Target, the thiamine biosynthesis protein ThiS from Filimonas: MQVQINHQSFSLPEGQPASVTQLLQQAGFTGQTGIALAVNNKVVPRHLWPFHLLQQGDSITLISATQGG

Starting nanobody, numbered sequentially along its chain: QVQLVESGGGLVQAGGSLRLSCAASGRTISTYTMGWFRQAPGKEREIVGAIFVRSGITYYADSVRGRVTISRDYAQNTVYLQMNSLKPEDTAVYYCAAGKNVNTLGVRQESRYDYWGQGTQVTVSS

This is the structural model for those sequences.
């Protein structure tokens, strides 16, 4: 499955649904605070991240209070 | 400490294929982001692609997208760069790098990678 993260394409392994929570863990953002996230230009509130399933071609925008780790 | 050793470089004809290996020692690579970089003569070093080893997420630079694949082998503590449809402009020294705590926002930044191999030369002839 291919998604864009801040306008760069990433390939996610096939075989299971990927929630926003799972994406953030897999993309190196585990334990992060101060992250805001939109999928296809629609903000996804933090409490909904475990339930929002990503789809092929989704465009994800991350805004972090501190750039990277 | 992580030590990285690249292998598999060499001379290859345009249109050909080559697989590079990056063998790691000292620590398991399972929690690292592993990047492949290259530097052609007279040019700045650039990312080719990367893999988040635990999750299997991959990134590829636009210049190589569709022609390269990065894979991992946990048992051998090794990552591979499969290169197909090689062009003369792919001629470069290829470096493997490992970074702990690299995220997708920093995947292209060389400063995020703490350990680097010595490089392996790839030469693509016309």
């Amino acid at each position: 499955m291919q998604v864009q993260i801040n306008h760069q394409s990433f390939s996610l392994p096939e075989g299971q649904p990927a929630s926003v929570t799972q994406l953030l863990q897999q993309a190196g953002f585990t334990g992060q605070t101060g992250i805001a996230l939109a999928v296809n230009n629609k903000v996804v509130p933090r409490h909904l991240w475990p339930f929002h399933l990503l789809q092929q071609g989704d465009s994800i925008t991350l805004i972090s209070a501190t750039q990277g780790g | 400490q992580v030590q990285l050793v690249e292998s598999g470089g060499g001379l290859v004809q345009a249109g050909g294929s080559l697989r590079l290996s990056c063998a790691a020692s000292g620590r398991t690579i399972s929690t690292y982001t592993m990047g492949w970089f290259r530097q052609a003569p007279g040019k700045e070093r650039e990312i080719v692609g990367a893999i988040f080893v635990r999750s299997g997420i991959t990134y590829y630079a636009d210049s190589v997208r569709g022609r390269v694949t990065i894979s991992r082998d946990y048992a051998q503590n090794t990552v591979y760069l499969q290169m197909n449809s090689l062009k003369p402009e792919d001629t470069a020294v290829y470096y493997c790098a490992a970074g702990k705590n690299v995220n997708t926002l920093g995947v292209r930044q060389e400063s995020r990678y703490d350990y680097w191999g010595q490089g392996t030369q790839v030469t693509v002839s016309s």

The site on the target combines strand residues (I5, Q8 to L12, L62, S64), helix residues Q26 and A27, and loop residues including G28 and F29. The nanobody meets it with CDR2 and CDR3. Every structure here is a prediction, and every effect comes from comparing modelled interfaces rather than from measurement.

The first candidate, T33V in CDR1, is predicted to be helpful. Neither threonine nor valine keeps steady contact with the target, so any benefit of replacing the hydroxyl with a methyl is probably indirect. This becomes the baseline.

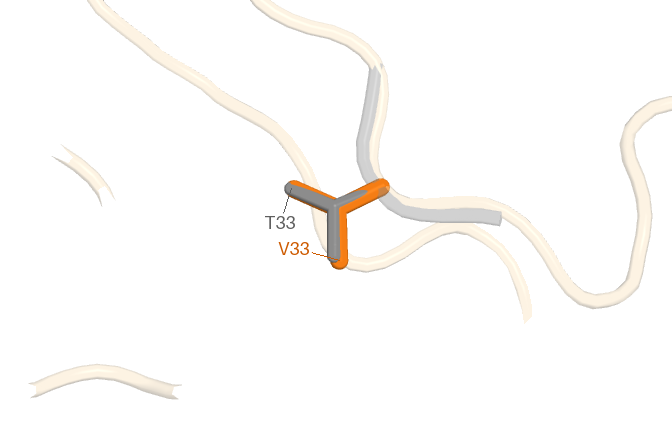
T33V, with no target residue near enough to draw; close-ups show old side chains in gray, new ones in orange and target residues in blue. Dashes in these pictures mark polar contacts in a single prediction; only those that persist from model to model count as bonds in the text.

With F52L in CDR2 and N103D in CDR3, computed binding goes down. Residue 52 still lies against target A27, and residue 103 against target G28 and F29. A smaller hydrophobe or a charge beside nonpolar surface could be responsible, but the pair is not separated.

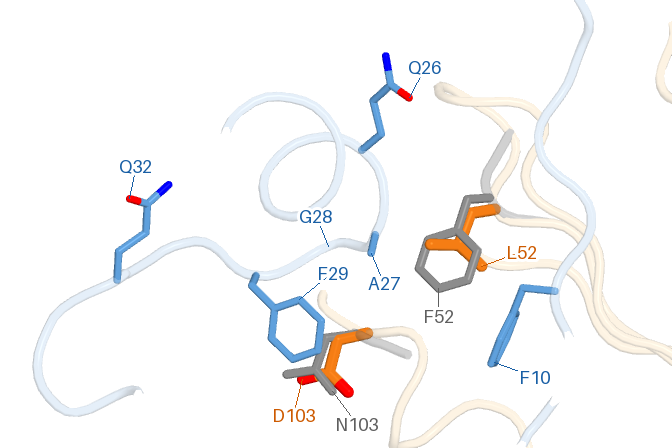
F52L and N103D near target A27, G28 and F29.

G56F in CDR2 with T104M in CDR3 ranks lower. Phenylalanine rests on target P13, which glycine only grazed. Methionine keeps the threonine's contacts with target I5, F10 and A27 and also reaches L23 and F29. The added contact does not pay, perhaps because one of the larger residues strains its loop.

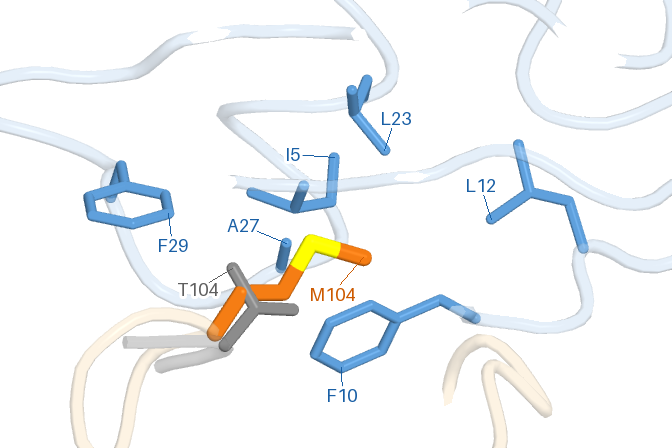
T104M among target I5, F10, L23, A27 and F29.

The candidate combining F52L and G56N in CDR2 with V102P and L105Y in CDR3 is predicted to bind far worse. The first three leave their contacts much as they were. Tyrosine at 105, however, keeps only target F29, where leucine also reached N6 and L62. Binder Y59 loses a hydrogen bond to target Q8, and binder T104 leaves target I5, suggesting a wider disturbance.

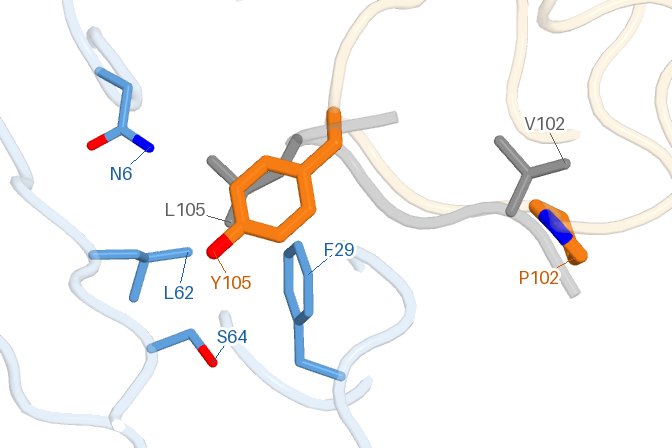
L105Y and V102P, with target N6, F29, L62 and S64.

T58F alone, in CDR2, ranks far lower. Its backbone hydrogen bond to the backbone of target S11 survives, and the ring adds contact with that serine. These contacts do not explain the drop.

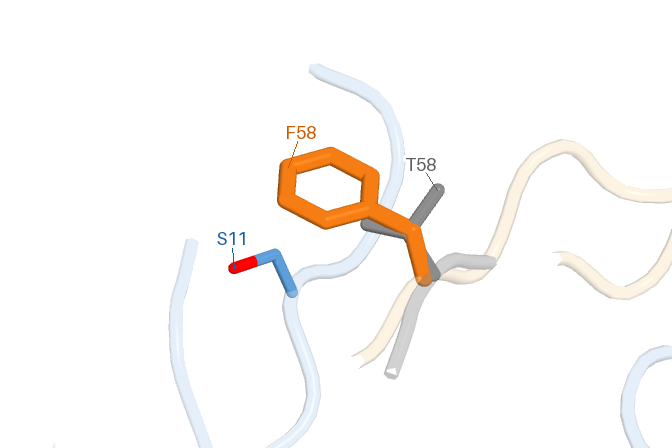
T58F beside target S11.

S55T, also in CDR2, is predicted to be harmful. Both residues lie against target Q26 and hydrogen-bond to its backbone. Since the bond persists, the extra methyl may simply fit less comfortably at the helix end.

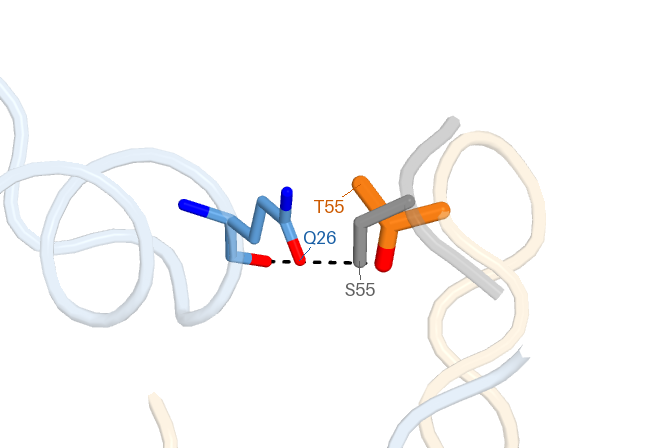
S55T beside target Q26.

Computed binding goes up with V102I and T104V in CDR3. Residue 102 only skims target A27 and G28, before and after. Valine at 104 retains the backbone hydrogen bond to target A27 and the contacts with I5 and F10, and adds F29, although binder L105 loses target N6. A nonpolar residue of threonine's shape plausibly suits this hydrophobic patch, but the credit belongs to the pair. Both substitutions enter the baseline.

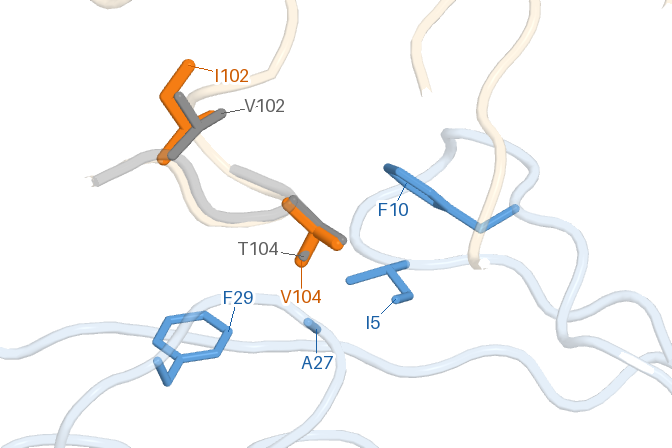
T104V and V102I, with target I5, F10, A27 and F29.

T58F with R112K in CDR3 ranks about level. The backbone bond to target S11 holds, and lysine brushes target G68, whereas arginine had no steady partner. The earlier penalty for T58F is not seen, so its effect appears to depend on context.

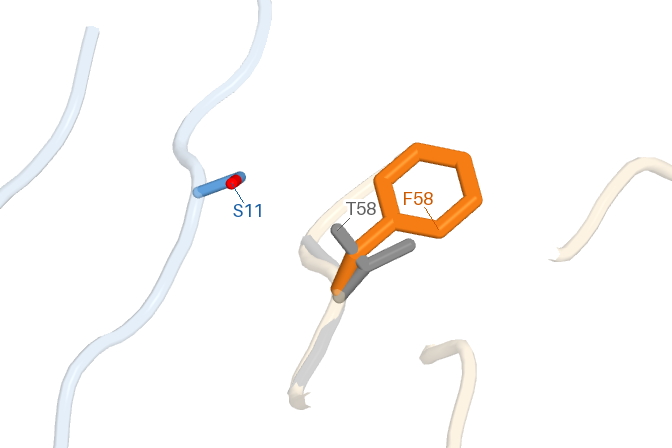
T58F next to target S11.

Pairing T58F with T31D in CDR1 is predicted to be harmless. Residue 31 stays off the target, and residue 58 again bonds to target S11 through its backbone, which needs no particular side chain. The baseline is unchanged.

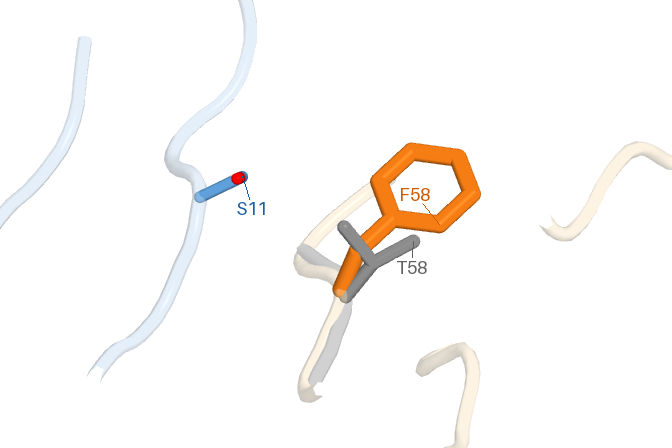
T58F and target S11.

A candidate carrying T31D and M34V in CDR1 and V104P and R112K in CDR3 is predicted to bind worse. Only residue 104 has steady target contacts. Proline keeps the hydrophobic neighbors but, lacking an amide hydrogen, loses the backbone bond to target A27, a likely contributor. Binder N103 also slips off target G28.

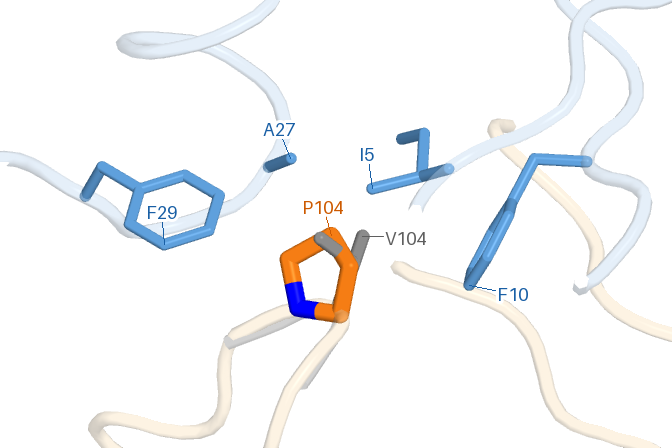
V104P among target I5, F10, A27 and F29.

Computed binding falls sharply with S55Q, G56Y and I57T in CDR2 plus L105S in CDR3. Glutamine shifts the hydrogen bond from the backbone of target Q26 to that of Q25, and tyrosine remains as peripheral as glycine. Threonine at 57 keeps target F10 and L12 but trades nonpolar contact with Q26 and A27 for hydrogen bonds to Q26. Serine at 105 gives up leucine's hold on target F29 and L62. The new polar bonds seem a poor exchange for hydrophobic cover.

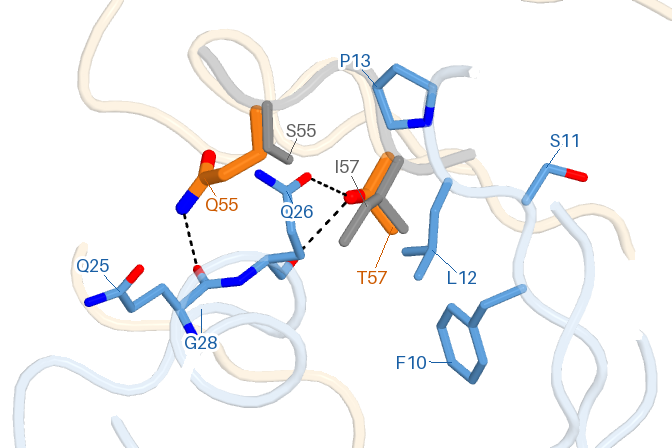
I57T and S55Q near target F10, L12, Q25 and Q26.

F52L, I57T and T58I in CDR2, together with V107N in CDR3, rank lower. Leucine loses target G28, threonine again swaps packing for a hydrogen bond to target Q26, and isoleucine preserves the backbone bond to target S11. Asparagine hardly reaches target F10, which valine covered, and binder V104 leaves target F29. A new hydrogen bond from binder R65 to target S9 apparently cannot compensate.

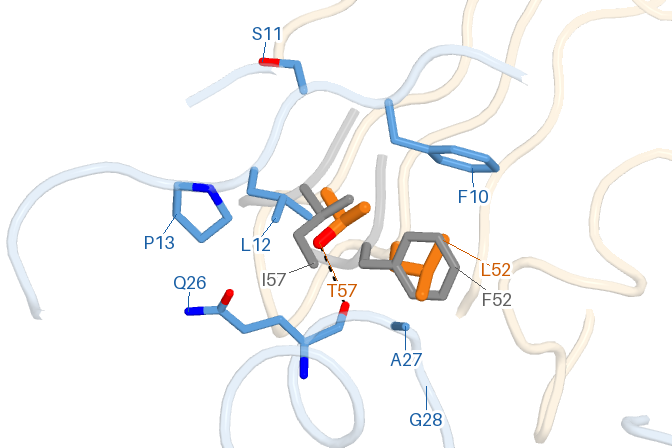
I57T and F52L near target F10, L12, Q26, A27 and G28.

F52W in CDR2 with I102Y in CDR3 is predicted to be harmful. Tryptophan leaves target A27 and G28 for F10, while tyrosine stays at the fringe. The larger ring at 52 may not fit where phenylalanine sat.

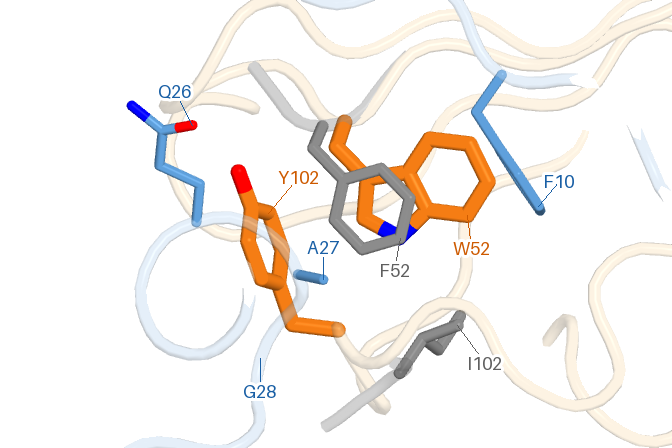
F52W and I102Y, with target F10, Q26, A27 and G28.

T31D and Y32D in CDR1, with Q109S and R112K in CDR3, leave computed binding about the same. None of these positions holds a steady target contact in either form, consistent with their tolerance. None of the substitutions is adopted here.

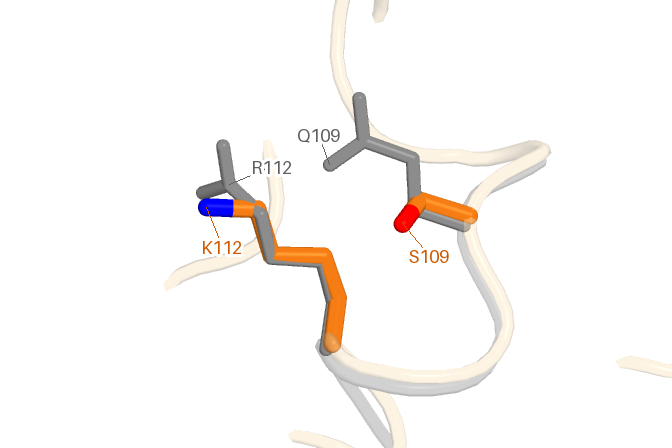
R112K and Q109S, with no target residue close enough to draw.

T28S in the binder's CDR1 is predicted to be harmless. It removes a methyl from a residue away from the interface, and the baseline stands.

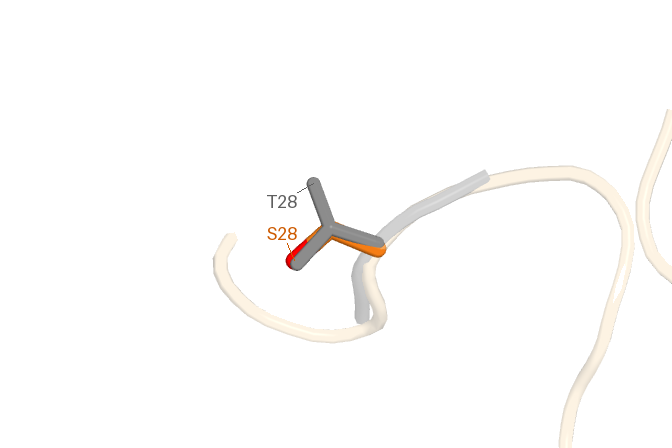
T28S, with no target residue in drawing range.

The candidate with T31D in CDR1, I57V and T58F in CDR2 and N101R in CDR3 is predicted to bind better. Valine keeps target F10, L12 and Q26 but releases A27. Residue 58 retains its backbone bond to target S11, and residues 31 and 101 have no steady partners. Because T31D with T58F was neutral on this baseline, the gain probably involves I57V or N101R, though the contacts do not show how. All four are carried forward.

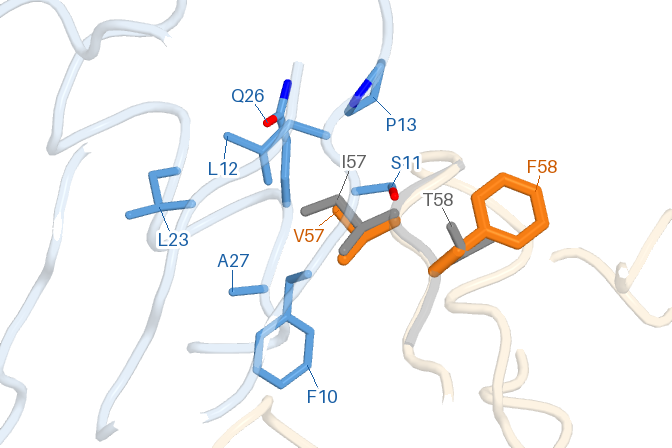
I57V and T58F near target F10, S11, L12, Q26 and A27.

I102F with V107Y, both in CDR3, ranks far lower. Previously, isoleucine skimmed target A27 and G28 and valine lay against target F10. The new complex cannot be placed reliably, so crowding by the two rings is only a conjecture.

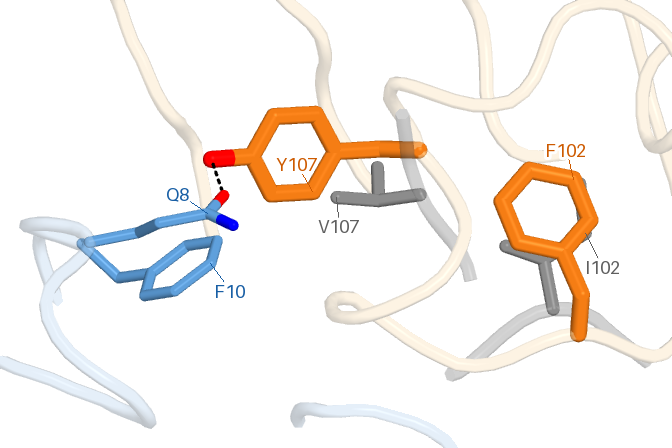
V107Y and I102F, with target Q8 and F10.

The best design carries T31D, T33V, I57V, T58F, N101R, V102I and T104V. It ranks far above the start, and its interface is predicted with confidence.

Final sequence: QVQLVESGGGLVQAGGSLRLSCAASGRTISDYVMGWFRQAPGKEREIVGAIFVRSGVFYYADSVRGRVTISRDYAQNTVYLQMNSLKPEDTAVYYCAAGKRINVLGVRQESRYDYWGQGTQVTVSS

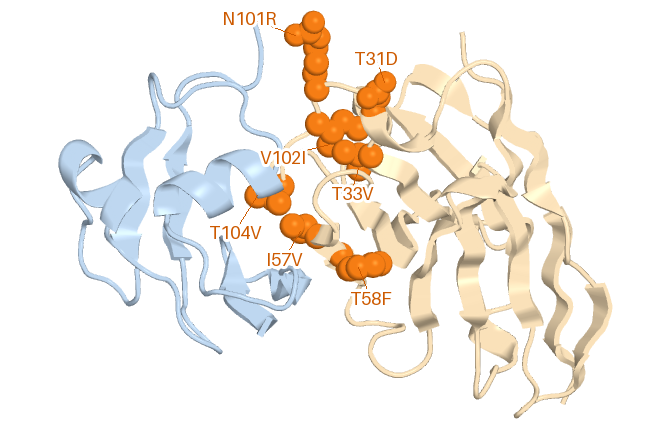
The final complex, with the target in pale blue, the binder in pale orange and side chains that differ from the start as orange spheres.

For this target, the predictions favor compact nonpolar side chains over its hydrophobic surface: binder V104 against target I5, F10, A27 and F29, V57 against F10 and L12, L105 against F29 and L62, and V107 against F10. They favor keeping phenylalanine at binder position 52, over target A27 and G28, and a small serine at 55 to bond with the backbone of target Q26. Backbone hydrogen bonds from binder 58 to target S11 and from binder 104 to target A27 secure the two loops, while binder Y59 and N103 add hydrogen bonds to target Q8 and Q67.

The predictions disfavor threonine at binder position 55 and designs with polar residues at 57, 105 or 107, proline or methionine at 104, or aromatic rings at 56, 102, 105 or 107. Most of those were tested only in combination, so they are cautions about whole designs more than verdicts on single residues.